# Designing a minibinder against a mycobacterial PPE protein

The surface that this binder covers belongs to a PPE family domain-containing protein from Mycobacterium. It combines helix, strand and loop segments, and mixes hydrophobic side chains with charged ones.

Target sequence: MGGLRLGNPGVSAGSAGAGDSALVDDGGYPTEWGIAAVRGFHGSPAAMVDLLEQMWWTPTLMTVDEWLDGQLRTVVRVSLVTGGWSGNEQLIDSLVGSMFHLRFWESSHRGGLHVYEVPKREWEVAGPLGAIAAEGDRG

Starting binder, a helical design of 86 residues: SIEEEIAADLDEIGEEFGDDLDAIAEELFKLLDKYAAKGALDEVLDLALDFLFDKKQENPDAAEVAKQAKRRYRELEYERDAREAQ

This is the structural model for those sequences.
């Protein structure tokens, strides 16, 4: 595991995001609101990963690092280890049906490790499918 | 426009091959090569991934096809950048 970890050090168990519905419940399990937020997410890859970090139950096992791919291009590598906990497994199940998964999934491994790689140039781009698809046809 | 041409090609692939993901993968590789030659490599990748999401997201093999397409894209992108640096 190389590169810097881009964790979310300001998040604590009792301070899930703002709004009328909590992303996780008192036991740390994803709520229906949290699962829907993952499946319906429309922001940048960075913002999706921030959402996942707010919901991920683990003190240590979600990492975000910069790596070089096989063409020596910078990618952001996101590693998610469920630890076998059913809350994290529910998040992975929701994520599998998302555009983030289709575009950026790299591998899944026994033990609950899931790896995503996002080209650095796309990391903060809202609407990762391009402006044409998001805004309809060209005028 | 080039995007309309790509979309038409993707529609034909969807109509011709339905849920045959192996055939779709082969056709997507041809489209990547075709539109790389026309200077539209980024456009064809984005539209191909939209196609896979809209049509094939419930098939677990679609993520593997998308991964293979992205790997071919990176190879074509590298070749384009190397050629332009000469």
């Amino acid at each position: 595991m190389g590169g810097l970890r881009l964790g979310n050090p300001g998040v604590s168990a009792g301070s899930a995001g703002a709004g009328d519905s909590a992303l996780v419940d008192d036991g740390g399990y994803p709520t229906e609101w949290g699962i829907a937020a993952v499946r319906g997410f429309h922001g940048s890859p960075a913002a999706m990963v921030d959402l996942l970090e707010q919901m991920w139950w683990t003190p240590t096992l979600m990492t975000v690092d910069e790596w070089l791919d096989g063409q020596l291009r910078t990618v952001v590598r996101v590693s998610l280890v469920t630890g076998g906990w059913s809350g994290n497994e529910q998040l992975i199940d929701s994520l599998v049906g998302s555009m983030f998964h289709l575009r950026f999934w790299e591998s899944s491994h026994r033990g609950g490790l899931h790896v995503y790689e996002v080209p650095k140039r796309e990391w903060e781009v809202a609407g990762p499918l391009g402006a044409i698809a998001a805004e309809g046809d060209r005028g | 426009s080039i995007e309309e041409e790509i979309a038409a090609d993707l529609d034909e692939i969807g109509e011709e091959f339905g849920d045959d993901l192996d055939a779709i993968a082969e056709e997507l590789f041809k489209l990547l090569d075709k539109y790389a030659a026309k200077g539209a490599l980024d456009e064809v990748l984005d539209l191909a991934l939209d196609f896979l999401f809209d049509k094939k997201q419930e098939n677990p093999d679609a993520a593997e096809v998308a991964k293979q397409a992205k790997r071919r894209y990176r190879e074509l992108e590298y070749e384009r950048d190397a050629r332009e640096a000469q």

All structures here are computed, and so is every verdict on whether a change helps, harms or leaves binding alone; nothing is measured. Each trial alters the binder and is compared with the parent, the best design up to that point.

## Trial 1

Q: What follows from p.Arg74Lys and p.Glu77Trp, both in the binder's fourth helix?

A: The pair is predicted to be deleterious and is dropped. One change keeps a positive charge, while the other replaces an acid with a large aromatic ring. Neither the starting design nor the variant has a reliable placement on the target, so contacts cannot explain the result.

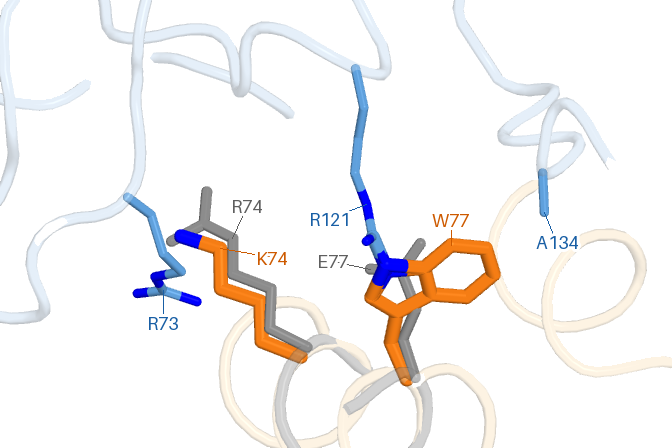
Changes p.Arg74Lys and p.Glu77Trp, with the old binder laid onto the new pose, old side chains in gray, new ones in orange, and target Arg73, Arg121 and Ala134 in blue. These views use one predicted model apiece and draw its polar contacts as dashes; only those that persist from model to model count as bonds in the text.

## Trial 2

Q: How does p.Ala63Val, in helix 4, compare with the parent?

A: It is less likely to bind, by the model, and alanine stays. Valine is branched and generally suits helices less well, which may matter, but the binder's position is too uncertain to identify a clash.

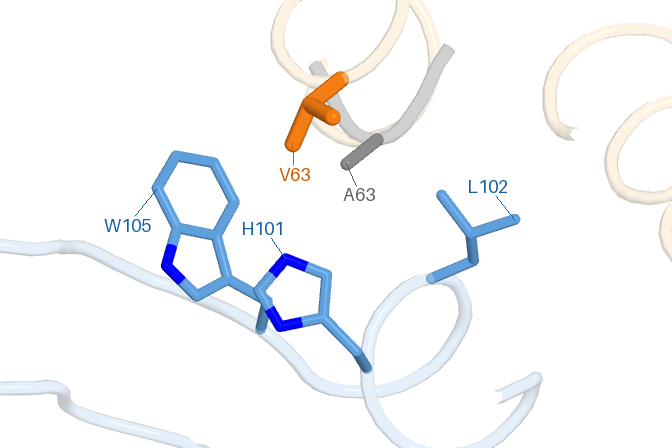
The p.Ala63Val change with target His101, Leu102 and Trp105.

## Trial 3

Q: What does p.Asp50Ile do in helix 3?

A: The variant is expected to be a weaker binder and is set aside. A hydrophobic side chain replaces a negative charge without producing a defined binding mode.

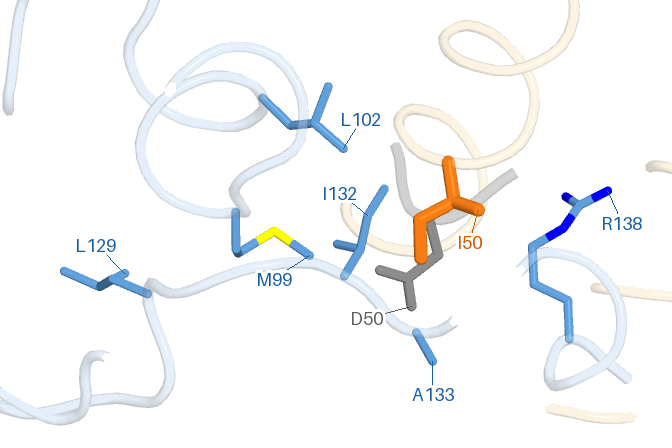
The p.Asp50Ile change among target residues including Met99, Leu102, Ile132 and Arg138.

## Trial 4

Q: What is the effect of p.Gln86Arg, in the loop at the binder's C terminus?

A: It is predicted to be neutral, and the parent is retained. With or without this extra positive charge, the docking remains unresolved.

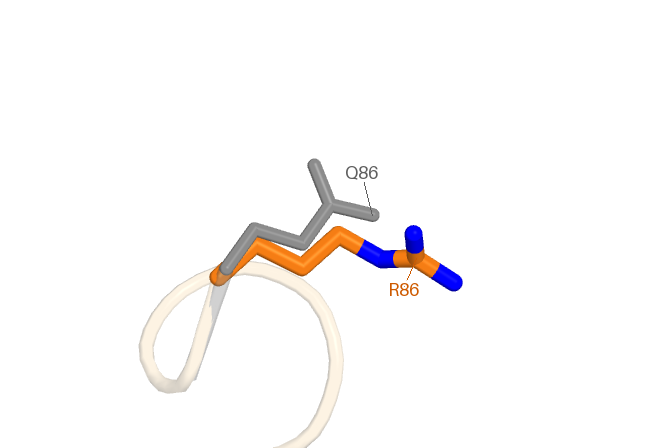
The p.Gln86Arg change, old binder laid onto the new pose, with no target residue near enough to draw.

## Trial 5

Q: How does the design respond to p.Ala66Leu in helix 4?

A: It becomes less likely to bind, by the model, so leucine is not adopted. The larger side chain offers more hydrophobic surface, but there is no trustworthy complex to show what it would meet.

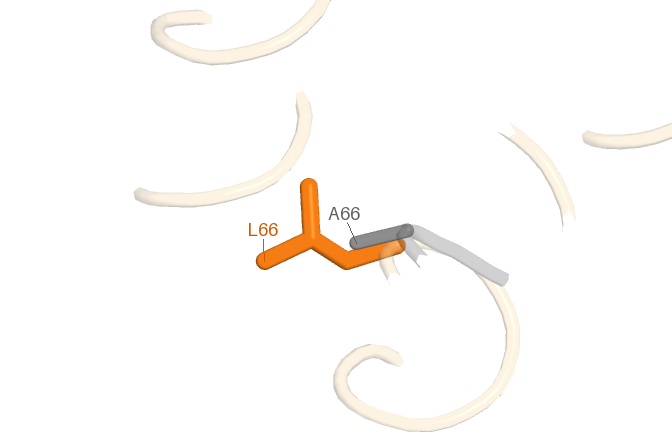
The p.Ala66Leu change, old binder superposed on the new pose, with no target residue in drawing range.

## Trial 6

Q: What happens when helix 3 receives p.Asp46Trp and p.Leu52Trp?

A: Together they are predicted to be deleterious, and both are discarded. Bulky rings replace an acid and an aliphatic side chain, yet the binder still finds no definite site. Their separate effects are unknown.

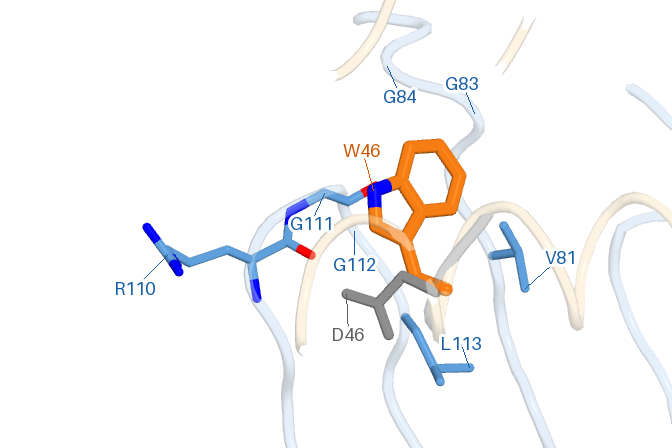
The p.Asp46Trp change, old binder laid onto the new pose, near target Val81, Arg110 and Leu113.

## Trial 7

Q: What comes of p.Leu49Asp in helix 3 with p.Glu64Ile in helix 4?

A: A weaker binder is expected, and the parent stands. In effect, an acidic position and a hydrophobic one exchange character. The orientation on the target stays doubtful, leaving the cause open.

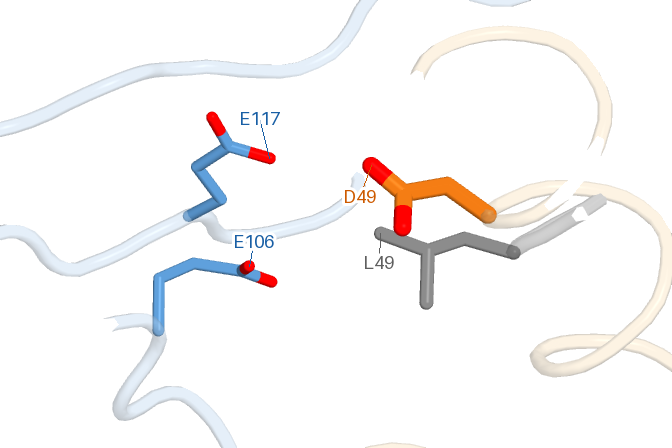
The p.Leu49Asp change, old binder overlaid on the new pose, with target Glu106 and Glu117.

## Trial 8

Q: How do p.Ala62Ser and p.Lys67Met fare in helix 4?

A: They are predicted to be deleterious and are not carried forward. Serine adds a hydroxyl, and methionine removes a charge while keeping a long side chain. No dependable contacts are available to account for the decline.

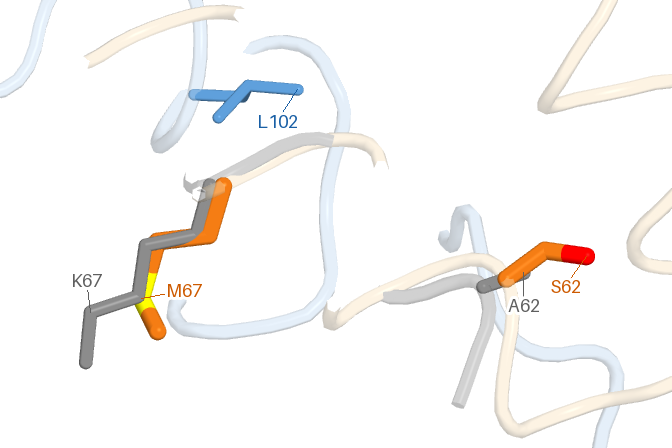
Changes p.Lys67Met and p.Ala62Ser, old binder laid onto the new pose, with target Leu102.

## Trial 9

Q: What follows from p.Lys56Leu in helix 3 and p.Tyr78Val in helix 4?

A: The variant is far more likely to bind, by the model, and becomes the parent. The binder now takes a well-defined position. Its Leu56 rests against target Gly97 and Leu102, and its Val78 against target Gln71.

Leucine plausibly suits this spot better than a charged lysine: glycine leaves room for a close approach, and the target's leucine offers a nonpolar partner. Valine may also fit more easily than tyrosine. Because the changes arrive together, neither can take sole credit.

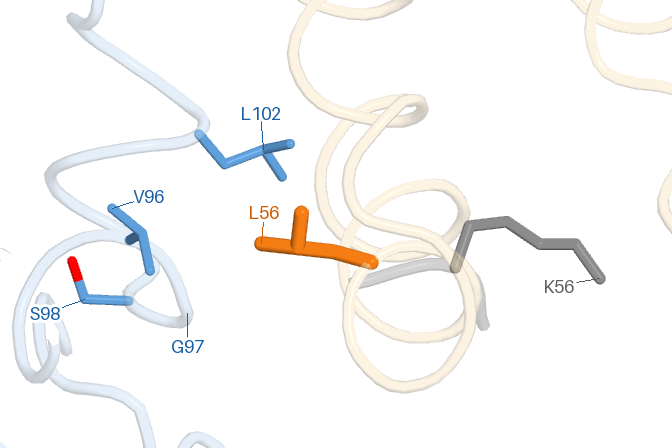
The p.Lys56Leu change with target Val96, Gly97, Ser98 and Leu102.

## Trial 10

Q: What does p.Leu49Tyr do in helix 3?

A: The modelled interface improves, and Tyr49 is kept. Leucine touches only target Arg103, whereas tyrosine lies against both Leu102 and Arg103. A broad ring can cover a leucine and the flank of an arginine at once, which may explain the gain.

There are costs elsewhere. Binder Phe53 loses contact with target Ala133, and binder Lys70 gives up its hydrogen bond to the target's Leu102 backbone and its packing against Arg103.

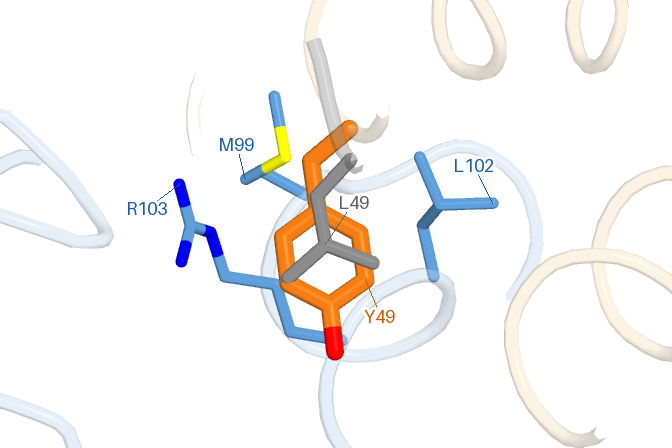
The p.Leu49Tyr change with target Met99, Leu102 and Arg103.

## Trial 11

Q: How does the design respond to p.Asp46Glu in helix 3 and p.Lys70Phe in helix 4?

A: The modelled interface deteriorates sharply, and the parent stays. In the parent, Asp46 forms a salt bridge with target Arg103, and Lys70 donates a hydrogen bond to that arginine's backbone. The variant docks differently: Glu46 has no lasting partner, while Phe70 leans on target Met99, Leu102 and Arg103.

The new packing apparently fails to make up for the lost polar interactions, although the two changes cannot be judged separately.

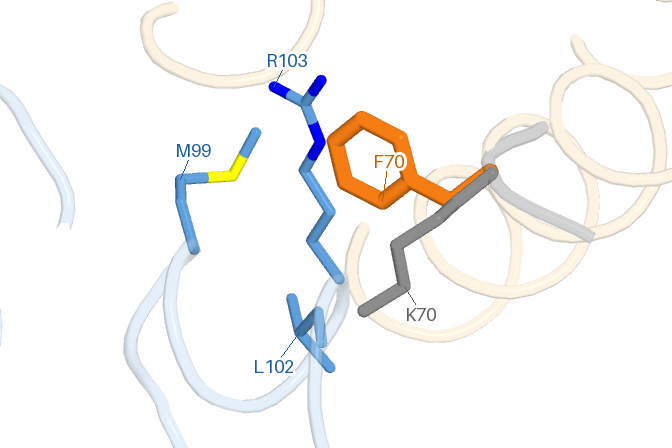
The p.Lys70Phe change, old binder laid onto the new pose, with target Met99, Leu102 and Arg103.

## Trial 12

Q: What is the effect of p.Glu77Asp, which shortens an acidic side chain in helix 4?

A: The variant is expected to be a stronger binder and takes over as parent. Glu77 pairs with target Arg121, whereas Asp77 makes its salt bridge with target Arg73. Elsewhere, binder Phe53 gains contact with target Ile132, and binder Lys70 again lies along target Arg103.

Since the charge is unchanged, the benefit probably comes from geometry, with the new pairing letting the binder sit more snugly.

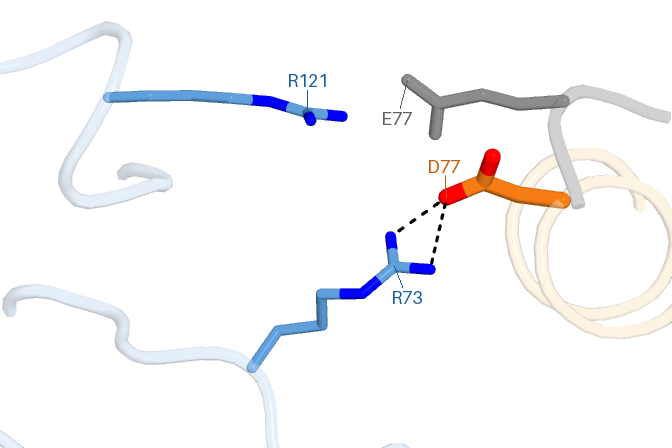
The p.Glu77Asp change with target Arg73 and Arg121.

## Trial 13

Q: How does p.Glu75Val, also in helix 4, compare with the parent?

A: It is predicted to be strongly deleterious and is rejected. Glu75 has no persistent contact with the target, yet with valine the binder loses its defined placement. The contacts do not explain this. One possibility is that glutamate supports the binder's own helical structure better than valine does.

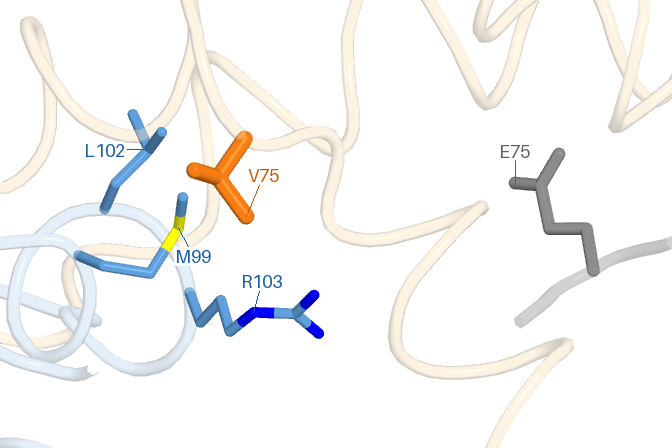
The p.Glu75Val variant laid onto the parent's pose, with target Met99, Leu102 and Arg103.

## Trial 14

Q: What comes of p.Glu4Asp in helix 1 together with p.Ala63Val in helix 4?

A: The design is much less likely to bind, by the model, and neither change is kept. In the parent, Glu4 makes no regular contact with the target, while Ala63 sits against target Trp105. The variant cannot be placed reliably.

Valine may crowd the ring or strain the helix. That would agree with its result alone in trial 2, though a contribution from Asp4 cannot be excluded.

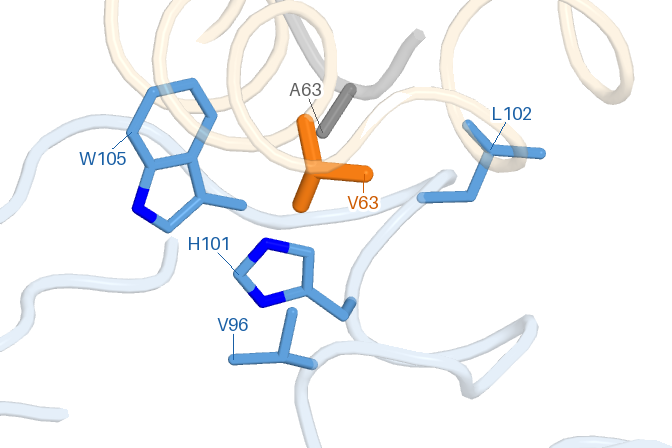
The p.Ala63Val change, variant laid onto the parent's pose, with target Val96, His101, Leu102 and Trp105.

## Trial 15

Q: What happens with p.Asp22Glu in helix 2 and p.Lys70Arg in helix 4?

A: A far weaker binder is expected, so the parent remains. Binder Asp22 has no stable partner on the target, but Lys70 hydrogen bonds to the backbones of target Arg103 and Trp105 and rests against Arg103. The variant preserves both charges, yet its binding mode becomes uncertain.

Arginine's broad, flat end may not fit where lysine's compact amino group does, but this pair does not isolate that effect.

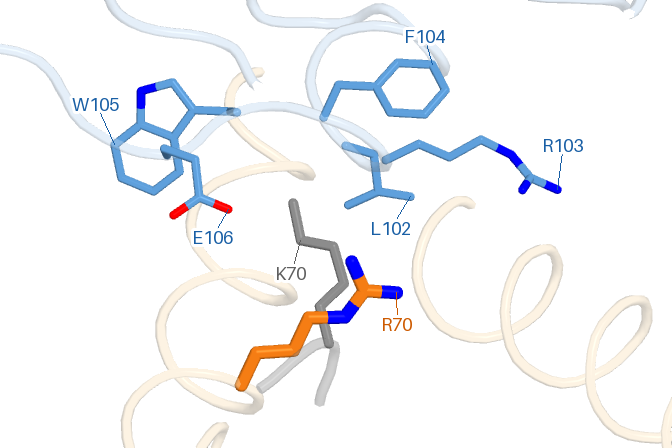
The p.Lys70Arg change, variant overlaid on the parent's pose, with target Leu102 through Glu106.

## Trial 16

Q: How do p.Ala63Val and p.Lys70Arg behave when combined in helix 4?

A: The combination is predicted to be highly deleterious and is dropped. The parent's Ala63 and Lys70 both engage target Trp105, through packing and a backbone hydrogen bond respectively. With both enlarged, no convincing complex emerges. This suggests limited room around that part of the target, without showing which change matters more.

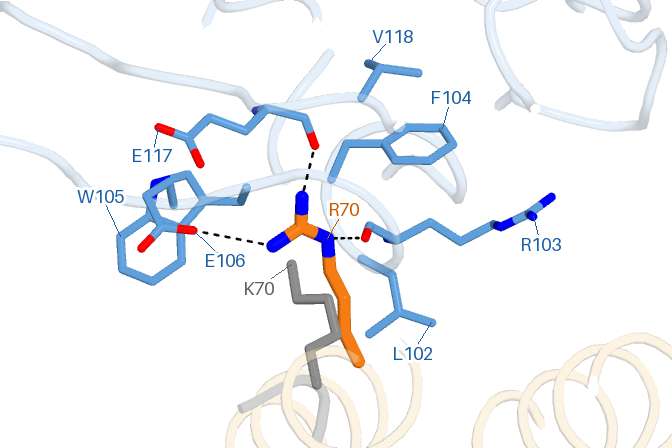
The p.Lys70Arg change with target Leu102 through Glu106, Glu117 and Val118.

## Trial 17

Q: What does p.Leu56Phe do in helix 3?

A: It makes the design far less likely to bind, by the model, and leucine is retained. Leu56 fits against target Gly97 and Leu102, whereas the phenylalanine variant has no settled position. Both side chains are hydrophobic, so size and shape seem to matter here: a rigid ring may be unable to occupy the space that leucine fills.

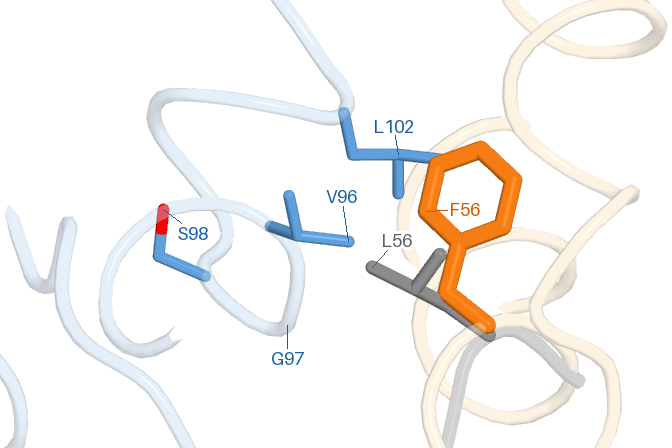
The p.Leu56Phe variant laid onto the parent's pose, with target Val96, Gly97, Ser98 and Leu102.

## Trial 18

Q: What follows from p.Leu56Pro in helix 3 and p.Asp81Gln in helix 4?

A: The variant is expected to be a much weaker binder and is not adopted. The parent's Leu56 meets target Gly97 and Leu102, and its Asp81 forms a salt bridge with target Arg73. After the changes, the docking is no longer credible. Proline tends to disrupt helices and glutamine lacks the charge for a salt bridge, so either or both could be responsible.

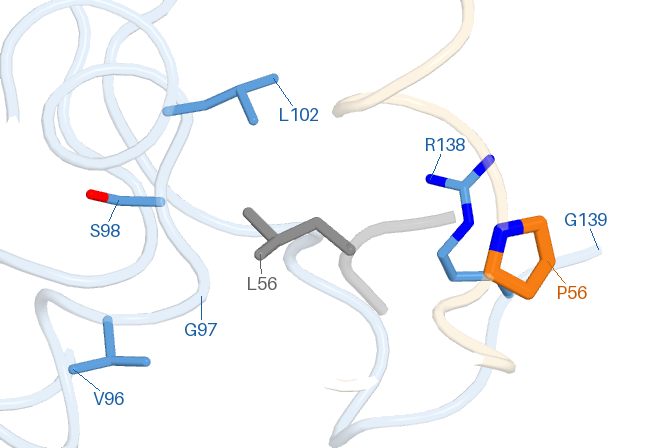
The p.Leu56Pro change, variant laid onto the parent's pose, with target residues including Gly97, Leu102 and Arg138.

## What this target wants from a binder

The best design is the one from trial 12, carrying p.Leu49Tyr, p.Lys56Leu, p.Glu77Asp and p.Tyr78Val. It has a confidently predicted interface and is far more likely to bind, by the model, than the starting design.

Final sequence: SIEEEIAADLDEIGEEFGDDLDAIAEELFKLLDKYAAKGALDEVLDLAYDFLFDKLQENPDAAEVAKQAKRRYRELDVERDAREAQ

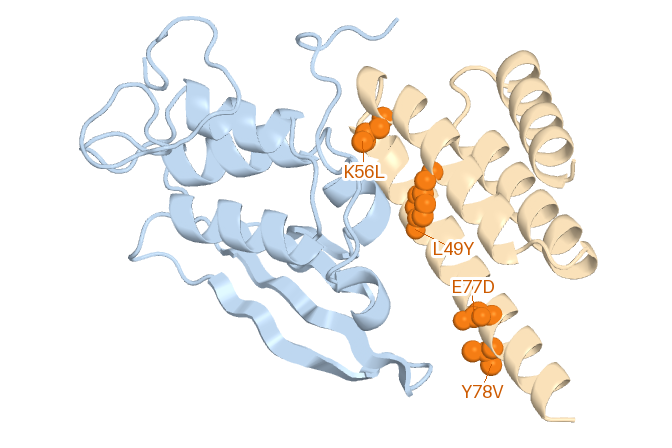
The whole final complex, with the target in pale blue, the binder in pale orange and side chains that differ from the start as orange spheres.

The predictions favor a hydrophobic center around target Leu102, covered by binder Tyr49, Leu52, Phe53, Leu56 and Ala66. Tyrosine is preferred to leucine at position 49, but leucine to phenylalanine at 56, so an aromatic ring is no general recipe. Binder Phe53 extends the patch to target Ser98, Met99, Ala131 and Ile132. Binder Ala63 and Glu64 meet target Trp105, and binder Val78 meets target Gln71.

Around this center, the favored design matches target arginines with binder aspartates: Asp46 with Arg103, Asp54 with Arg138, and both Asp77 and Asp81 with Arg73. It also hydrogen bonds to the target's backbone, from Gln57 to Gly97, from Lys67 to Glu106, and from Lys70 to Arg103 and Trp105. Most of these roles are read from the modelled structure and are not tested by single changes.

The predictions argue against phenylalanine at binder position 56 and valine at 63 or 75, even though Glu75 has no lasting target contact. On the less direct evidence of paired changes, they also discourage proline at 56 and replacing Asp46, Lys70 or Asp81. Overall, they favor closely fitting nonpolar side chains over target Leu102, a small residue beside target Trp105, a lysine reaching the neighboring backbone, and short acids facing the arginines.